# Nanobody mutations against zeste

The target is regulatory protein zeste from Aphidinae.

Target sequence: MSEKVIKGNPVFQADELNLLDSLLYKYRNILENKHKGAVQVAQKTKYWSIVTNEFNAASLNITRTIANLRKCWENRKNAKKAELCAEKRSRKKLAVGQKKQHVPI

Starting nanobody, numbered sequentially along the chain: QVQLQESGGGLVQAGGSLRLSCAASGSGFRILSMGWYRQAPGKEREFVAGISSGGRIHYADSVKGRFTISRDNDTVYLQMNSLKPEDTAVYYCAAAVLDLLSGGTIRRYWGQGTQVTVSS

All structures and changes in binding come from a computer model that assesses predicted interfaces, and none is measured.

## S33T

Binder S33, in CDR1, hydrogen-bonds to the backbone of target A58 and rests against target L60. What does threonine do here?

The variant scores level with the baseline, which is still the starting nanobody. T33 keeps the L60 contact without the hydrogen bond, suggesting that this bond is dispensable.

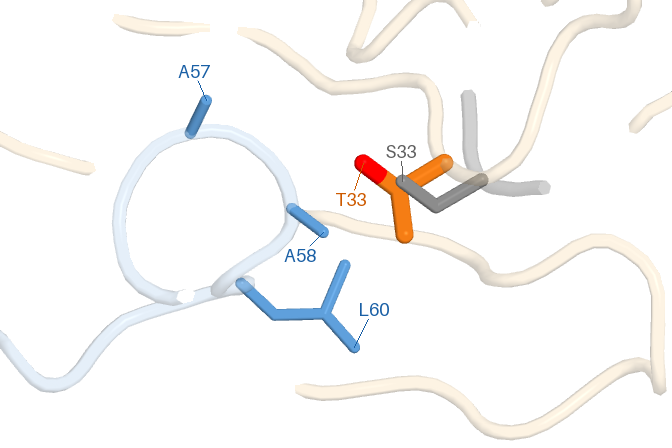
S33T beside target A57, A58 and L60, with the old side chain gray, the new one orange and target residues blue. The close-ups each come from a single predicted structure, whose polar contacts are dashed; a bond that most other predictions lack is treated as absent in the text.

## I106V

In CDR3, binder I106 lies against target E54 and bonds to it through its own backbone. How does the shorter valine compare?

It is predicted to bind more weakly. The model finds no reliable binding arrangement, so the cause is uncertain, though isoleucine's extra reach may help seat the loop.

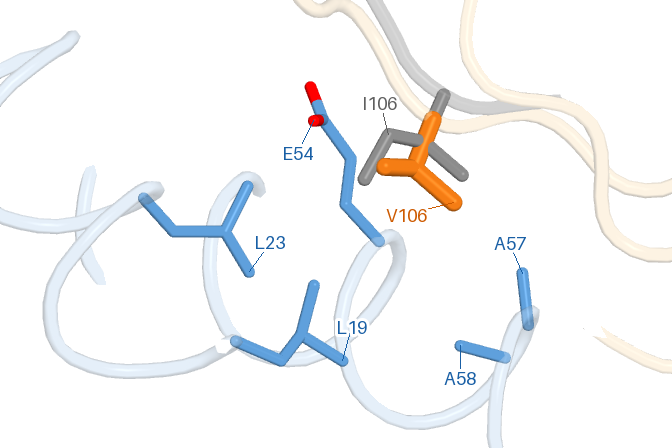
I106V with target L19, L23, E54, A57 and A58.

## S33P

What if proline replaces binder S33, next to target A58 and L60?

The variant ranks worse, and its placement is uncertain. Proline has no hydroxyl and restricts the backbone, which may distort CDR1.

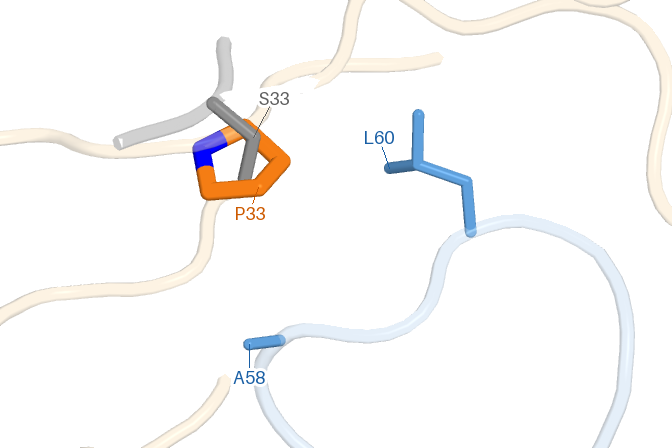
S33P with target A58 and L60.

## R108Y

Binder R108, in CDR3, hydrogen-bonds to the backbone of target N56, A57 and S59 and leans on A57. How does tyrosine fare?

It scores far below the baseline, with no dependable model of the complex. Arginine probably caps the exposed carbonyls at the end of a target helix, a job that tyrosine's lone hydroxyl cannot match.

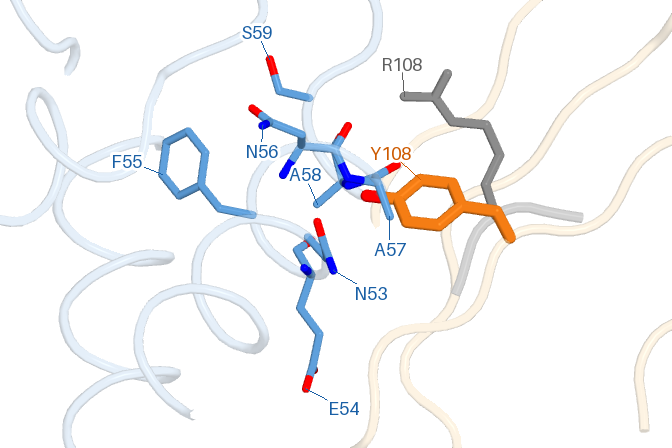
R108Y laid onto the earlier design's pose, with target N53 through S59.

## S33I

Suppose binder S33, with its bond to target A58 and contact with L60, becomes isoleucine. What follows?

The mutation is predicted to be deleterious. I33 touches both residues but makes no hydrogen bond, and binder H58 now meets target L60. Since threonine loses the bond harmlessly, the likelier problem is greater bulk or the missing polar group.

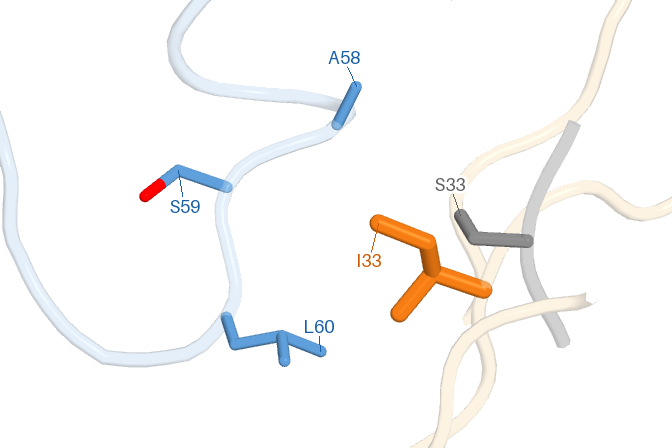
S33I with target A58, S59 and L60.

## G50S

Binder G50, in CDR2, only grazes target L60. What is the effect of serine?

It is predicted to be neutral. S50 sits against L60, while binder I106 gains contact with target A58 and binder R108 with L60. More contacts evidently need not improve the ranking.

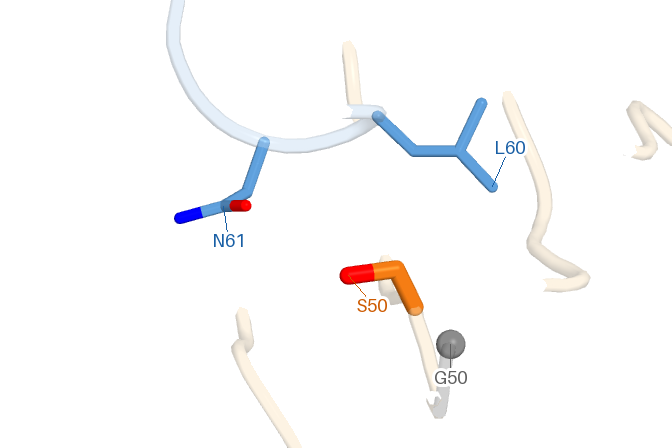
G50S with target L60 and N61.

## M34Y

Binder M34, in CDR1, has little contact with target L60. Where does tyrosine rank?

The variant scores above the baseline and replaces it. Y34 is equally remote from L60. Binder H58 shifts its packing from target N61 to L60, and binder S33 comes away from L60. These contacts do not explain the gain, which may reflect how the ring supports CDR1 from within.

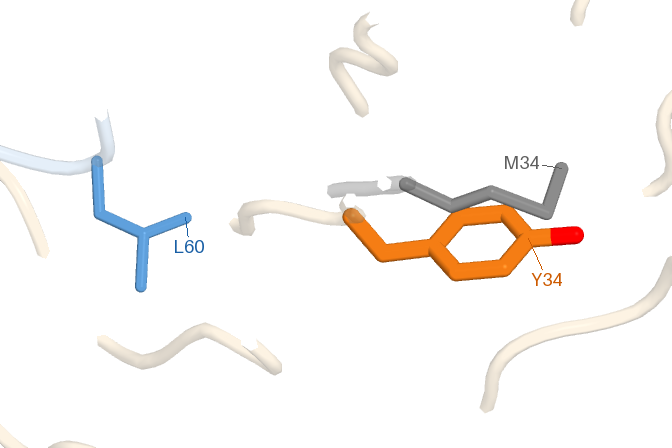
M34Y with target L60.

## I106V with Y34 present

Binder I106 still lies against target E54 and bonds to it. What does valine do in this background?

The variant ranks far worse than the new baseline, again without a trustworthy arrangement. The repeat supports the idea that the full isoleucine side chain matters.

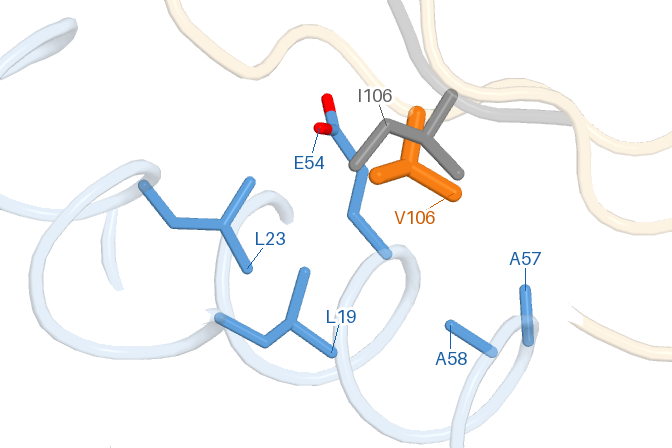
I106V with target L19, L23, E54, A57 and A58.

## R108L

How does leucine perform in place of binder R108, which engages the backbone of target N56, A57 and S59?

Predicted binding is far weaker, and the nanobody cannot be placed with confidence. Leucine's side chain donates no hydrogen bonds, so this result also points to arginine's polar tip as the important feature.

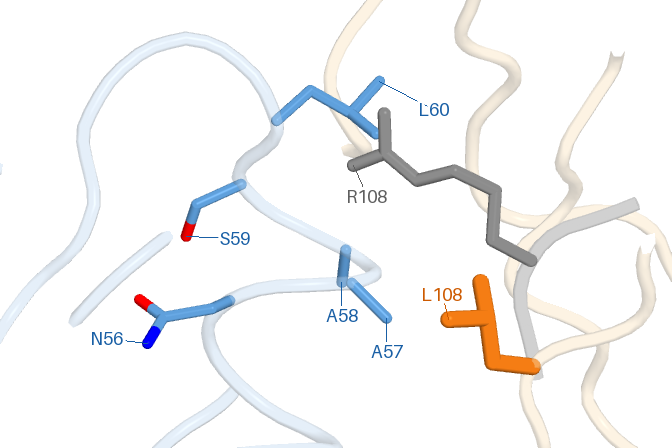
R108L with target N56 through L60.

## H58D

Binder H58, in CDR2, now rests on target L60. What happens with aspartate?

The mutation is predicted to be beneficial, making M34Y+H58D the baseline. D58 hardly reaches L60, while binder R56 gains contact with target Q13. The smaller, acidic residue may let R56 settle differently, though the contacts do not establish this.

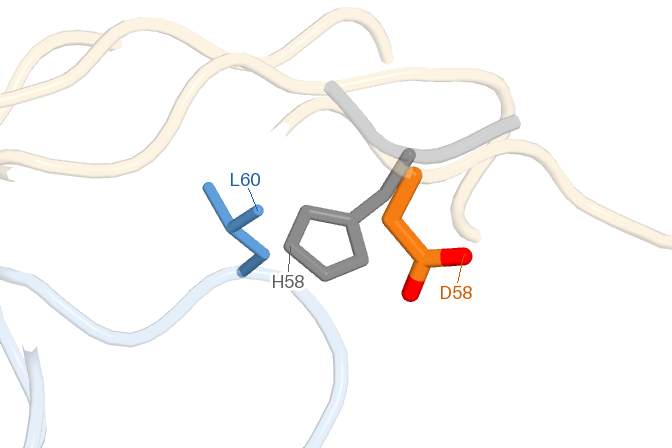
H58D with target L60.

## A96G

Binder A96, in CDR3, presses against target A58. What comes of removing its methyl group?

The variant is predicted to bind more tightly, and M34Y+H58D+A96G becomes the baseline. G96 only brushes target A57 and A58, but binder L32 and S33 now close onto A58. A hydrogen bond from binder S52 to target D15 is lost. Glycine probably makes room for the target helix to nestle against CDR1.

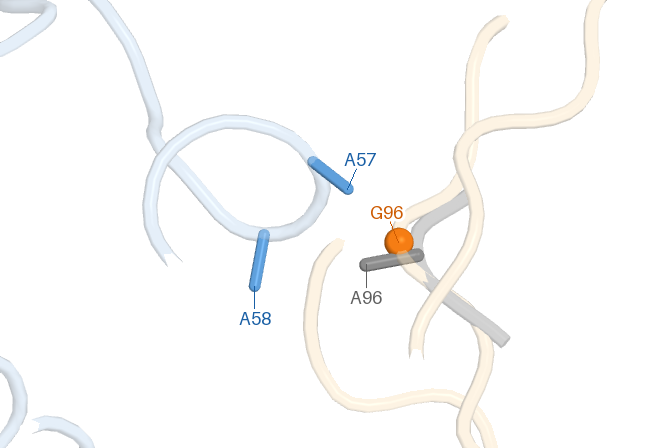
A96G with target A57 and A58.

## I106N

Binder I106 retains its packing and backbone bond with target E54. How does polar asparagine compare?

It scores below the baseline. N106 keeps both interactions and adds a hydrogen bond to the E54 backbone. Binder T105 also meets E54, but binder S33 loses its packing on target A58. Together with valine, this suggests that the site favors both isoleucine's size and its nonpolar character.

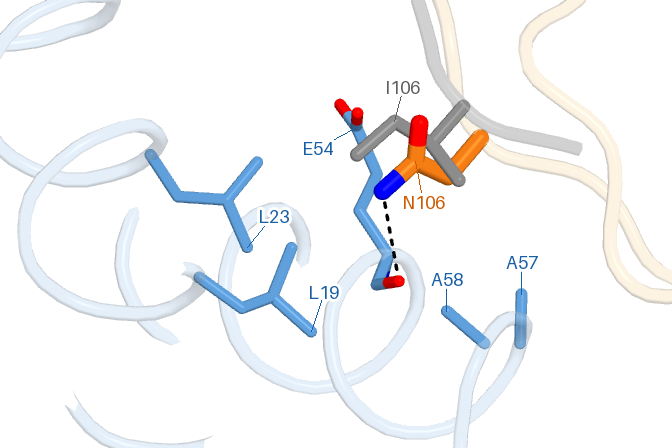
I106N with target L19, L23, E54, A57 and A58.

## I51L

In CDR2, binder I51 scarcely touches target L60. What does its isomer leucine change?

The ranking is essentially unchanged, so I51 stays. L51 is just as peripheral, which probably makes the branching unimportant.

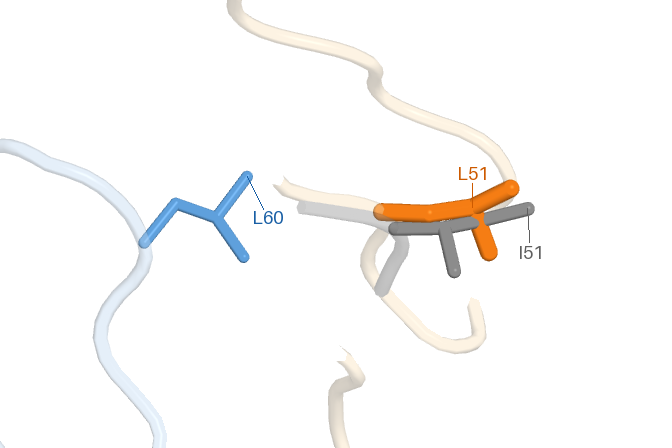
I51L with target L60.

## G96V

Binder G96 makes faint contact with target A57 and A58. What does valine bring?

The variant scores far below the baseline and has no reliable placement. A branched side chain probably crowds the helix, consistent with the preference for glycine over alanine.

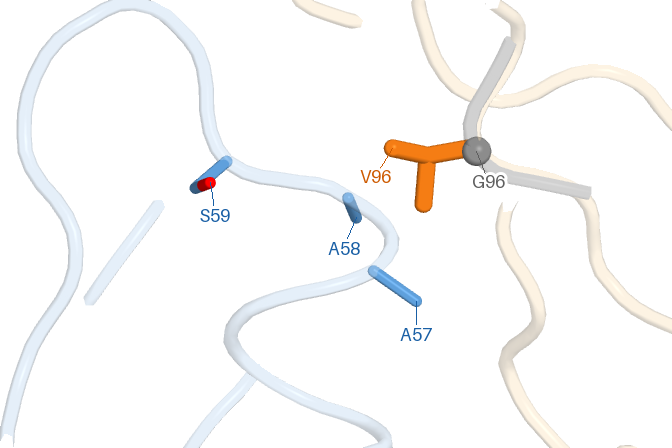
G96V laid onto the earlier design's pose, with target A57, A58 and S59.

## Y34F

Binder Y34 has only marginal contact with target L60. What happens without its hydroxyl?

The mutation is predicted to be neutral, and Y34 is retained. F34 stays at the margin too, suggesting that the advantage over methionine comes from the aromatic ring.

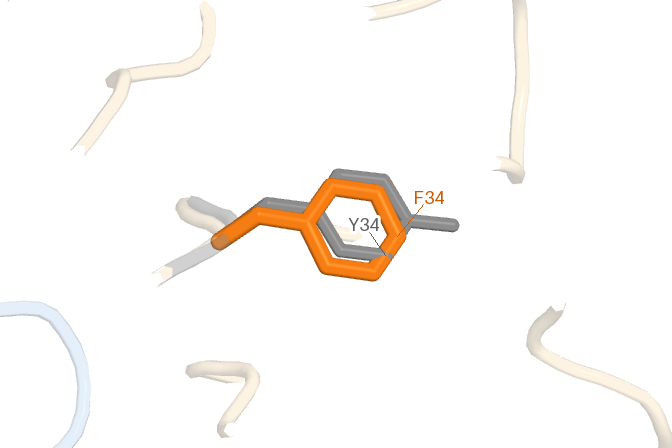
Y34F, with no target residue close enough to be drawn.

## L32I

Binder L32, in CDR1, lies against target A58. How does isoleucine score?

It comes out about even, leaving L32 in place. I32 keeps the contact, so either nonpolar shape appears to suit the alanine.

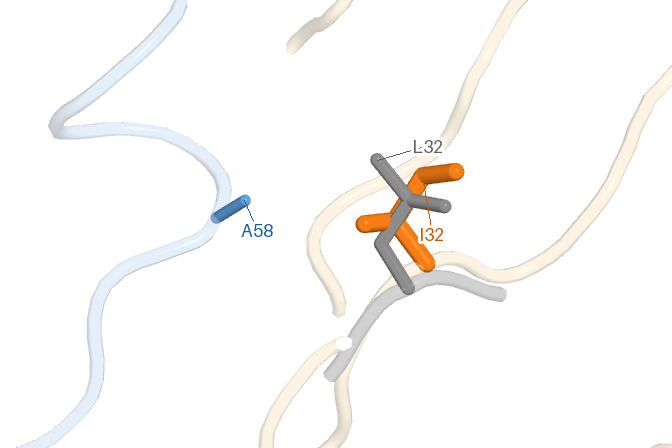
L32I with target A58.

## I51T

What if binder I51, which just skims target L60, becomes the smaller, polar threonine?

Predicted binding hardly changes, and the baseline stands. T51 remains peripheral. Binder S52 regains its bond to target D15, while binder S33 loses its packing on target A58, and these changes may offset each other.

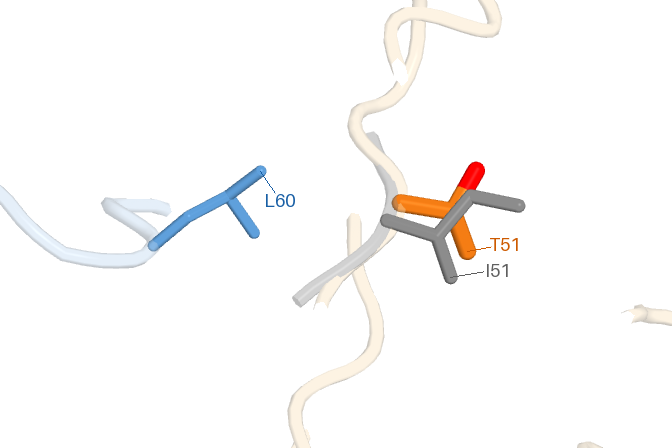
I51T with target L60.

## G96P

How does proline fare in place of binder G96, in light contact with target A57 and A58?

It ranks far worse. P96 packs against both alanines, but binder L32 and S33 lose their hold on A58, including the S33 hydrogen bond. The ring seems to wedge the helix away from CDR1.

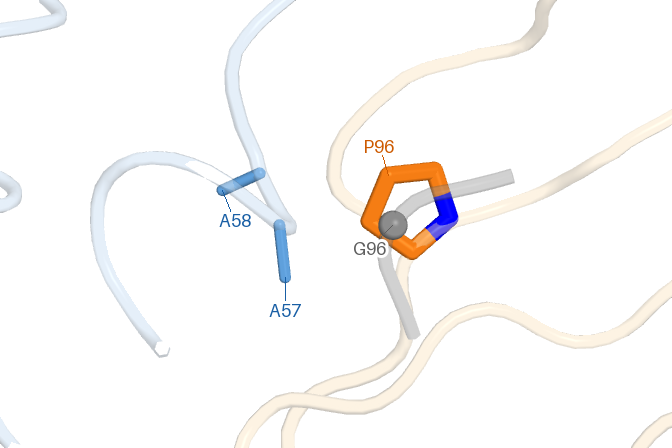
G96P with target A57 and A58.

## The resulting design

The best design is M34Y+H58D+A96G. It ranks far better than the starting nanobody, and its interface is predicted with confidence.

Final sequence: QVQLQESGGGLVQAGGSLRLSCAASGSGFRILSYGWYRQAPGKEREFVAGISSGGRIDYADSVKGRFTISRDNDTVYLQMNSLKPEDTAVYYCAAGVLDLLSGGTIRRYWGQGTQVTVSS

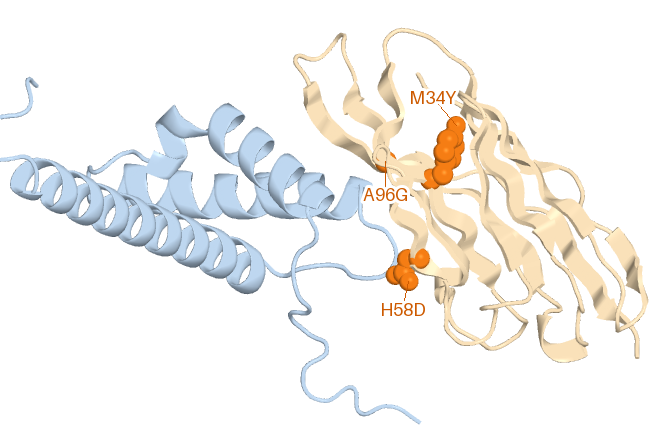
The whole final complex, with the target pale blue, the binder pale orange and the side chains that differ from the start as orange spheres.

## What the predictions favor against zeste

The modelled interface centers on target E54 through N61, where a helix ends and a loop begins. The predictions favor arginine at binder position 108 to bond with the exposed backbone, isoleucine at 106 against target E54, and glycine at 96 to leave room for target A57 and A58. Beside A58, they favor leucine or isoleucine at binder 32 and a small hydroxyl-bearing residue at 33. An aromatic ring at binder 34 and aspartate at 58 appear to help indirectly, while 51 tolerates both substitutions tried.

Other contacts persist but are untested by mutation. In the binder framework, Y37 bonds to the backbone of target L60, and F47 covers L60 and N61. Binder R56 forms a salt bridge with target D15, and the backbone of binder G104 bonds to target K26.

The predictions argue against bulk at binder 96, proline or isoleucine at 33, valine or asparagine at 106, and tyrosine or leucine at 108. They favor a close fit around the end of the helix over extra contacts for their own sake.